# Side-chain swaps in a minibinder against a Streptomyces XRE family transcriptional regulator

Target, an XRE family transcriptional regulator from Streptomyces (possibly one domain of it): MDPLARRKMIAHVRLERQRLLSEHAEATRTTIEMLRASTANDDDPHAVPYLNLAYLLGTRNTYGDDKLMALALSVANWATTAINDLAHHTGRTPQQVLDQYETDVIADQEDLP

Starting binder: GFRELVEELLKAHREKGPEEARRIWERKTKGYNKWGKILIKVVLAYGIIVSRSDNPKAKKTLERLLNALEKYKKKPPKESDVEEVISIMIPA

Here is the predicted structure of the unmutated complex.
Amino acid sequence: MDPLARRKMIAHVRLERQRLLSEHAEATRTTIEMLRASTANDDDPHAVPYLNLAYLLGTRNTYGDDKLMALALSVANWATTAINDLAHHTGRTPQQVLDQYETDVIADQEDLP
Amino acid sequence: GFRELVEELLKAHREKGPEEARRIWERKTKGYNKWGKILIKVVLAYGIIVSRSDNPKAKKTLERLLNALEKYKKKPPKESDVEEVISIMIPA
Repeated sequence: MDPLARRKMIAHVRLERQRLLSEHAEATRTTIEMLRASTANDDDPHAVPYLNLAYLLGTRNTYGDDKLMALALSVANWATTAINDLAHHTGRTPQQVLDQYETDVIADQEDLP
Repeated sequence: GFRELVEELLKAHREKGPEEARRIWERKTKGYNKWGKILIKVVLAYGIIVSRSDNPKAKKTLERLLNALEKYKKKPPKESDVEEVISIMIPA
């Protein structure tokens, strides 16, 4: 490999790594802010979709679709961690936890007017 | 009113951090109905994200949201008022 081409490749990799680390930290910050707002004890559960929408729409309108995708991935990663932790603490597999949530969601949808 | 409180909360969050903004919110919203508290939090959430950048379209939308809050001087907010505010966040 040409020495100049190797140096350009290394610089590109370092810049891309720095970008990914910054996006992860930003997305984590916003995810935690969303979860703090949505789980506050003084809020009605009906507020949760509106609060989550405000964070999502603010992110898209301010930073664009790539940052919204990073936020969505961050939320999914945190949900995965929470499901694994809940399964561990309740003596269930993650699949059993997810099966229970799926059953609860279907039942709630069938009961809505 | 609602606009001034959101502006105070955004300033506190920016200058002093989220814990101080939470203390102000708890103190100043004690007499607000459920949908009034939610309305403030919804606009505040959008404003916190927008204030991290210099995006002029996002800041213009924040100003529209703040202007919409000025009408809640005499009537307590309802869920439909929160839905209206969310609709302002969705570009045409």

All structures and binding outcomes here were predicted by computer rather than measured.

## Trial 1: I49->F, V50->Q, I90->A

This variant was predicted to bind worse than the starting design. Binder I49 had rested on target Y55 and G58. The bulkier phenylalanine kept G58 and reached T30, T59 and Y63, but left Y55. Binder Q50 stayed peripheral, while A90 gave up most of the contact with target L57. Those losses may have outweighed the gains, and the swaps were dropped.

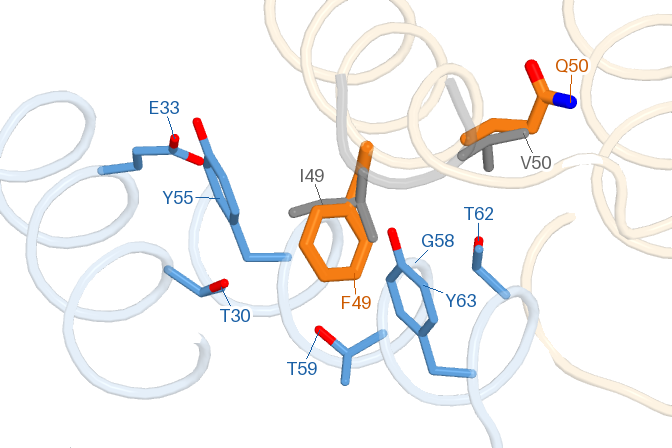
I49->F and V50->Q near target Y55, G58 and T62, with old side chains gray, new ones orange and target residues blue. Throughout, dashed lines are the polar contacts of just the one model drawn; the text follows the consensus of the predictions, so the two can differ.

## Trial 2: A45->V, N55->R, I90->F

The computed verdict was an impaired binder, so the starting design stayed. Binder V45 added target A54 to its Y55 contact, and F90 still lay against target L57. In the binder's loop, however, R55 lost the asparagine's hydrogen bonds to the backbone of target N61 and T62. Binder Y46 also slipped off target L57, leaving no single culprit.

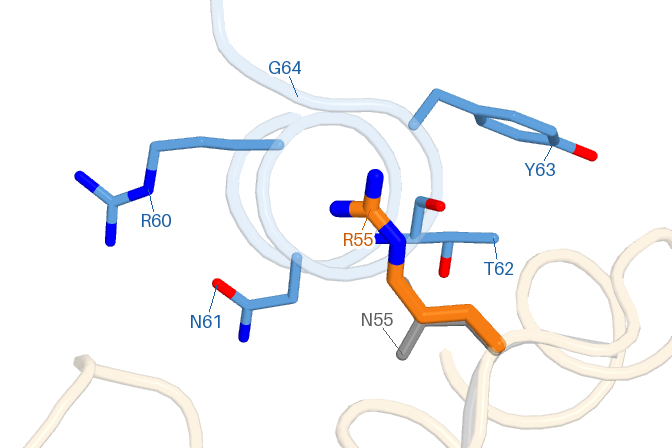
N55->R beside target N61, T62 and Y63.

## Trial 3: W25->L, W35->Y, P91->N

The prediction suggested better binding, making this the best design so far. None of the new side chains held a steady target contact, although binder W35 had leaned on target Y50. Binder I38 now met that ring, and the backbone of binder I90 hydrogen-bonded to target R60. Removing the neighboring proline may have freed that backbone, but the contacts did not clearly explain the gain.

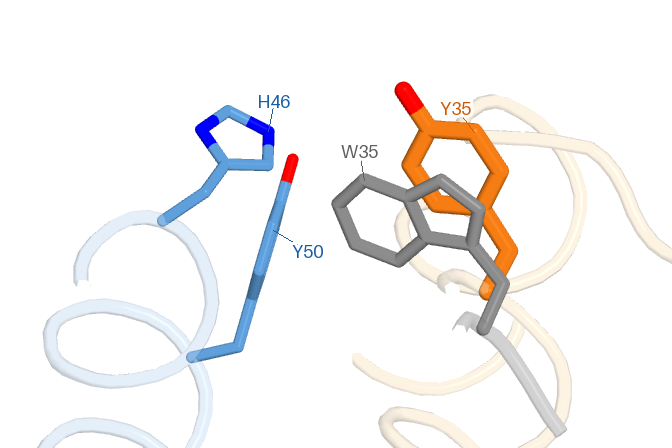
W35->Y near target H46 and Y50.

## Trial 4: R22->K, I38->R, I90->K

These swaps were predicted to enhance affinity, and all were carried forward. On binder helix 3, R38 kept the isoleucine's contacts with target A47 and Y50, added H46 and formed a salt bridge with D44. Arginine plausibly suited this spot because its carbon chain can pack while its charged tip reaches an acid. Binder K90 preserved the contacts with target L57 and R60, and K22 only grazed target A40.

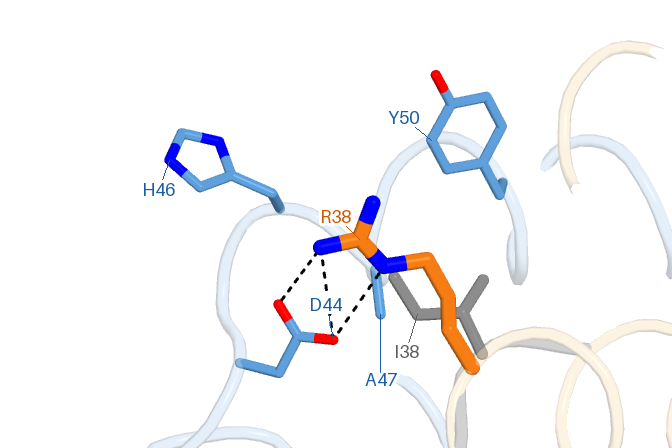
I38->R among target D44, H46, A47 and Y50.

## Trial 5: A45->V, I49->V, R52->E

This variant was expected to bind better and became the best design so far. Binder V45 again spanned target A54 and Y55, so its earlier setback may have come from its companion swaps. Binder V49 held target Y55 and G58 but released Y63.

Binder R52 had paired with target E33 while sitting near the like-charged R29. Glutamate reversed this, pairing with R29 and sitting near E33. With attraction and repulsion in both arrangements, charge alone did not explain the improvement.

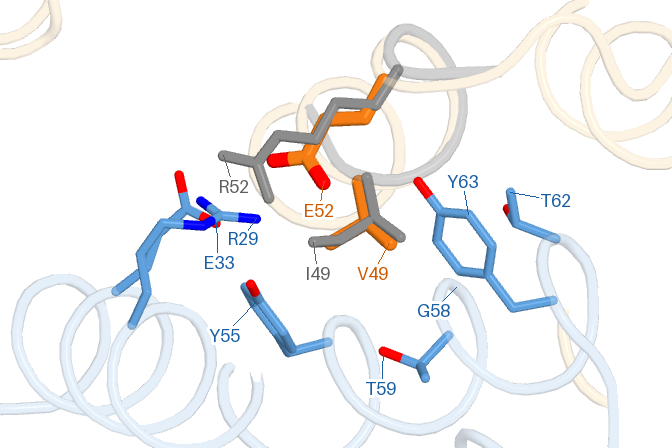
I49->V and R52->E near target R29, E33, Y55 and G58.

## Trial 6: V45->M, V82->L, I86->W

The modelled verdict was a severely impaired binder, and the swaps were discarded. All three enlarged a side chain. Binder M45 reached further, to target A37 and L51, and L82 stayed on target Y50. But binder W86 kept only target L53, losing Y50, and binder E83 lost its hydrogen bond to that tyrosine. The added bulk probably disturbed the fit of binder helix 5.

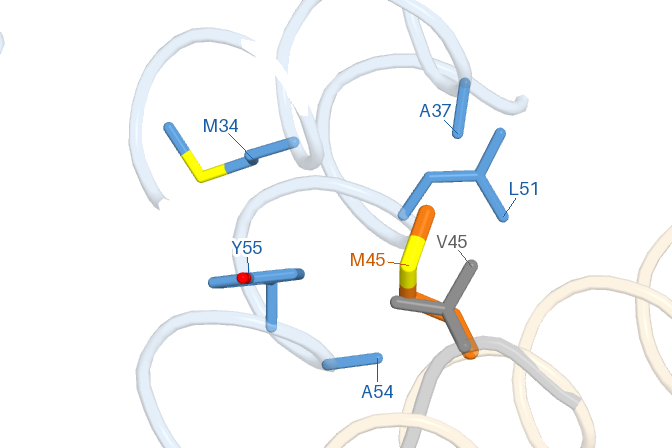
V45->M near target A37, L51, A54 and Y55.

## Trial 7: R38->E, V49->A, V50->T

The calculation suggested poorer binding, so nothing was kept. Binder E38 hydrogen-bonded to target H46, but replaced the salt bridge to D44 with two negative charges close together, a likely cost. Binder A49 no longer reached target G58, although binder T50 picked up that contact.

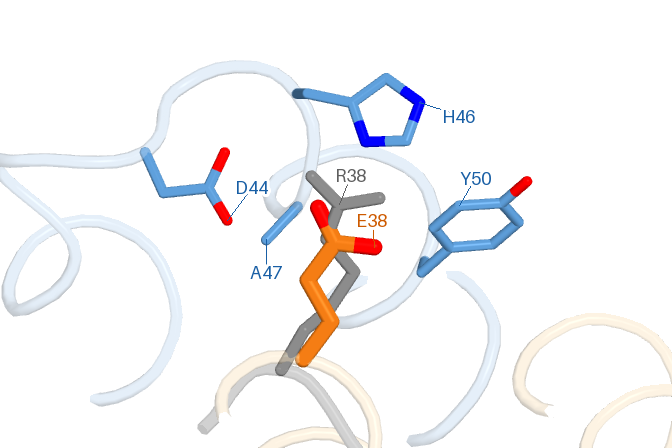
R38->E beside target D44, H46 and A47.

## Trial 8: V50->A, N55->R, V82->T

These swaps were predicted to leave affinity about the same and were not adopted. Binder A50, like the valine, only brushed target T62. This time binder R55 kept a hydrogen bond to the T62 backbone, though it lost the packing there. Binder T82, shaped much like valine, still met target Y50. These positions appeared to tolerate some variation.

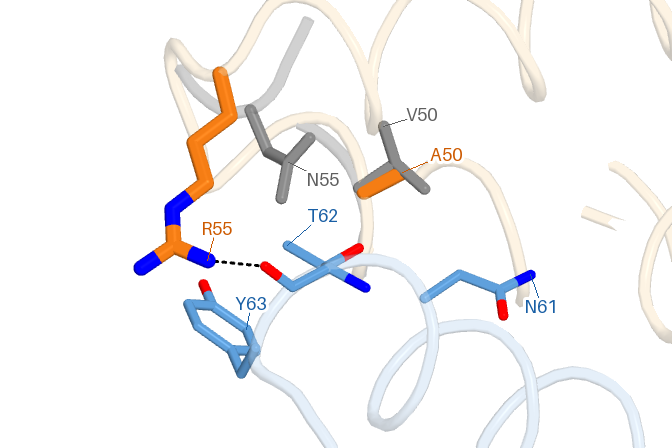
N55->R and V50->A near target N61, T62 and Y63.

## Trial 9: V42->L, A58->Q, K90->L

This variant was computed to bind worse and was set aside. Binder L42 and L90 kept their predecessors' partners, and Q58 added target N61 to T62. Elsewhere, binder R38 came off target H46 and A47, and binder Y46 came off target L57. The larger residue at binder position 42, between those two on helix 3, may have displaced them.

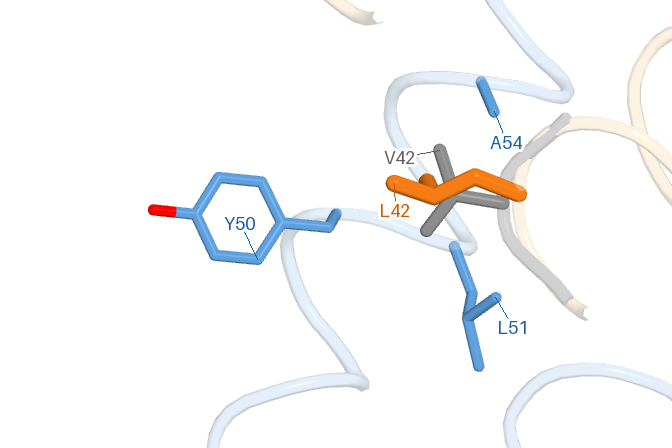
V42->L against target Y50, L51 and A54.

## Trial 10: R38->H, K41->H, V49->T

The predicted verdict was a much weaker binder, and the swaps were rejected. Histidine is shorter than arginine and usually uncharged, and binder H38 made a hydrogen bond to target D44 in place of the salt bridge. Binder H41 traded a hydrogen bond to target N41 for contact with L51. The more polar binder T49 lost target Y55. Any of these could have contributed.

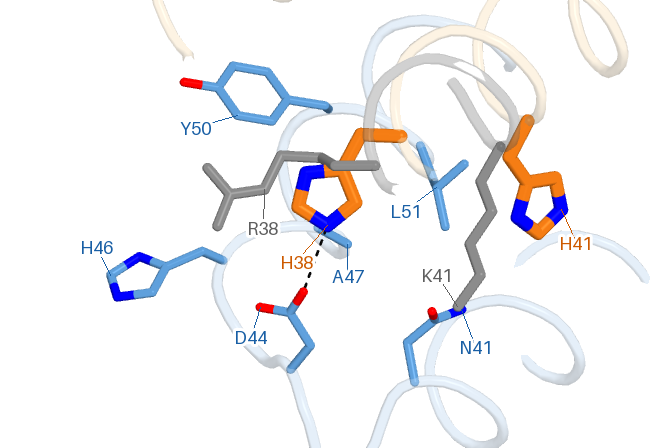
R38->H and K41->H near target N41, D44, A47 and L51.

## Trial 11: K41->Q, E52->M, N55->R

The prediction pointed to poorer binding, leaving the best design so far unchanged. Binder Q41 still hydrogen-bonded to target N41, and R55 retained both interactions with target T62. The clearest loss was at binder position 52, where methionine gave up the salt bridge to target R29 and made no polar contact in return. Binder V42 also left target L51.

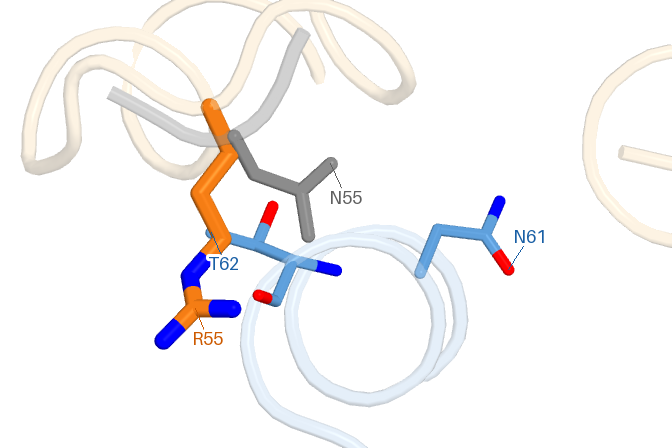
N55->R beside target N61 and T62.

## Trial 12: Y46->K, M89->E, K90->R

These swaps were predicted to reduce affinity sharply and were dropped. The variant could not be placed reliably on the target, so its contacts were unknown. Binder Y46 had covered target L57 and G58, binder M89 had covered A54 and L57, and both had hydrogen-bonded to N61. Putting two charges on this largely nonpolar patch was probably costly, since burying a charge strips away its water. Binder R90 could not be judged separately.

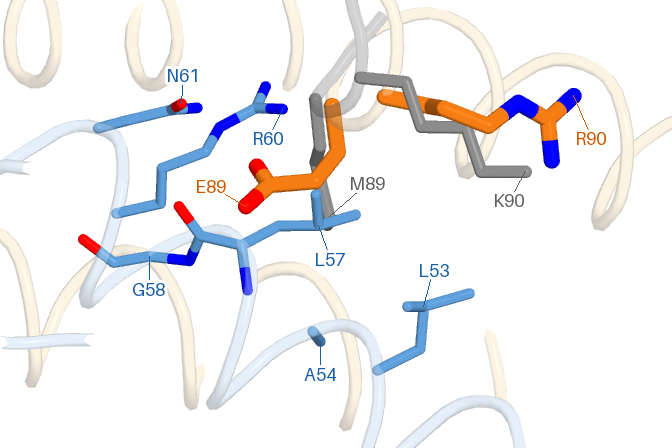
M89->E and K90->R near target A54, L57 and R60, with the variant laid onto the earlier design's pose.

## Trial 13: V45->I, E52->S, K90->E

This variant was expected to bind worse and was not kept. Binder I45 gained target L51, but binder V42 lost it and binder Y46 lost target L57, suggesting that extra bulk had shifted helix 3. Binder S52 exchanged the salt bridge to target R29 for hydrogen bonds to Y63. Binder E90 kept the lysine's contacts.

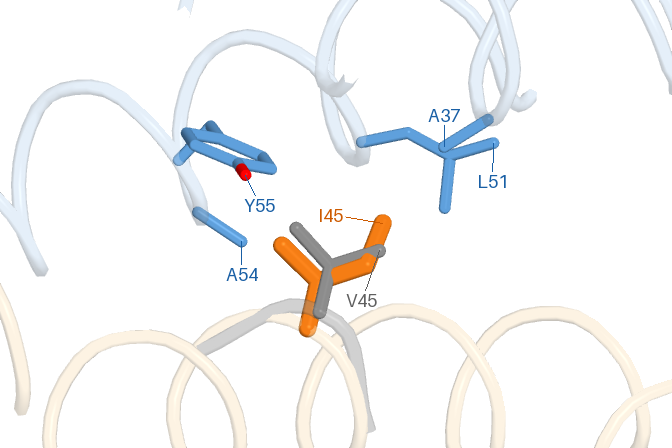
V45->I near target L51, A54 and Y55.

## Trial 14: E52->Q, S53->V, K90->Q

The computed verdict was a roughly equivalent binder, so the best design so far stood. Binder Q52 hydrogen-bonded to target E33 and Y63, while V53 stayed on Y63 and Q90 kept target L57 and R60. The salt bridge to target R29 thus seemed replaceable, perhaps because glutamine both made new bonds and removed the repulsion with E33.

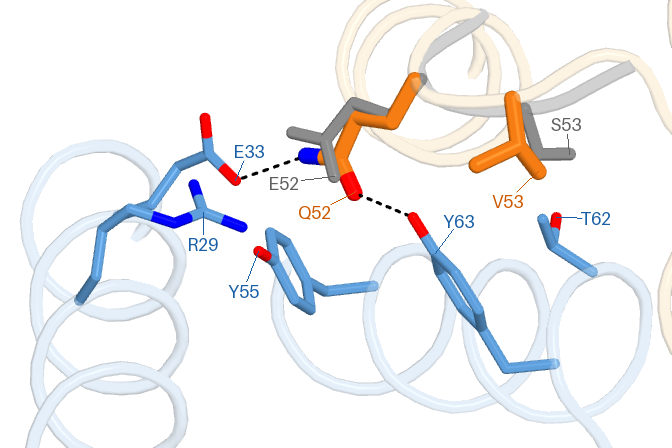
E52->Q and S53->V near target R29, E33 and Y63.

## Trial 15: K41->A, N55->S, K90->D

The calculation suggested far poorer binding, and the swaps were discarded. Binder D90 gained a salt bridge to target R60. However, the shortened binder residues A41 and S55 lost their hydrogen bonds to target N41 and T62, respectively, and binder E52 parted from target R29. One new ion pair apparently could not offset these losses.

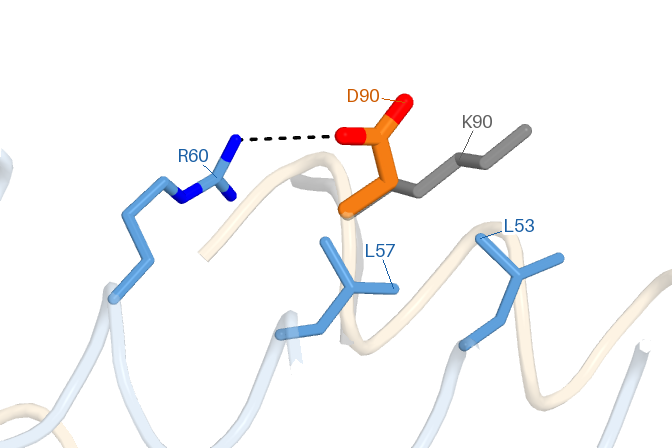
K90->D near target L57 and R60.

## Trial 16: V42->I, Y46->L, K90->D

These swaps were predicted to reduce affinity greatly and were not adopted. Binder L46 only grazed target G58, losing the tyrosine's L57 contact and its hydrogen bond to N61. Binder I42 lost target L51, and D90 again paired with target R60 but left L57. Hydrophobic character alone seemed insufficient without the right reach and shape.

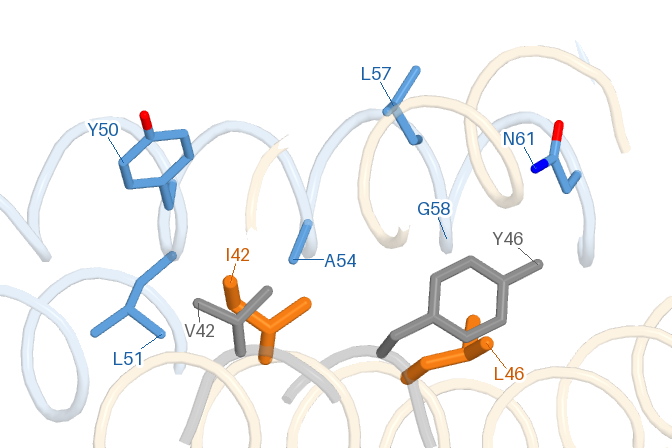
V42->I and Y46->L near target Y50, L51, L57 and N61.

## The final design

The best design overall came from trial 5. It carried R22->K, W25->L, W35->Y, I38->R, A45->V, I49->V, R52->E, I90->K and P91->N, and was predicted to bind far better than the start, with a confidently modelled interface.

Final binder: GFRELVEELLKAHREKGPEEAKRILERKTKGYNKYGKRLIKVVLVYGIVVSESDNPKAKKTLERLLNALEKYKKKPPKESDVEEVISIMKNA

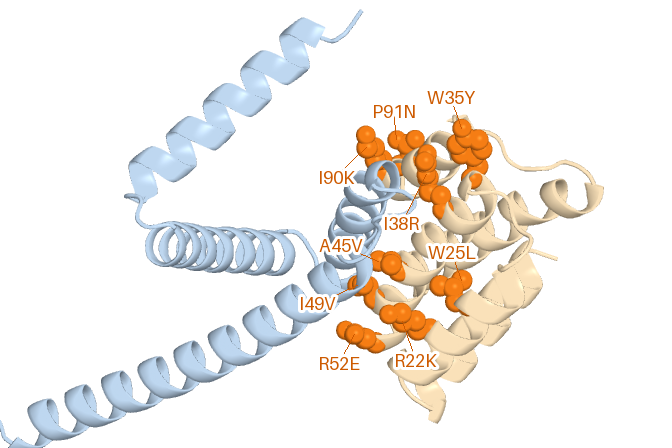
The final complex, with the target pale blue, the binder pale orange and side chains that differ from the start as orange spheres.

## What this target wants from a binder

Since swaps always came in threes, the preferences at individual positions are inferences. The predictions favor close coverage of the target helix from Y50 to G58. That means compact valines at binder positions 42, 45 and 49, a tyrosine at 46 to reach target L57 and N61, and nonpolar I86 and M89, with binder V82 and E83 holding target Y50.

Around this core, the predictions favor arginine at binder position 38 for target D44, and hydrogen-bonding side chains at 41 and 55 for target N41 and T62. Glutamate or glutamine suits binder position 52, facing target R29 and E33, and lysine or glutamine suits 90, beside target L57.

They disfavor extra bulk in the core, charges at binder positions 46 and 89, an acid facing target D44, and aspartate at binder position 90. New contacts often failed to help when established ones were lost elsewhere.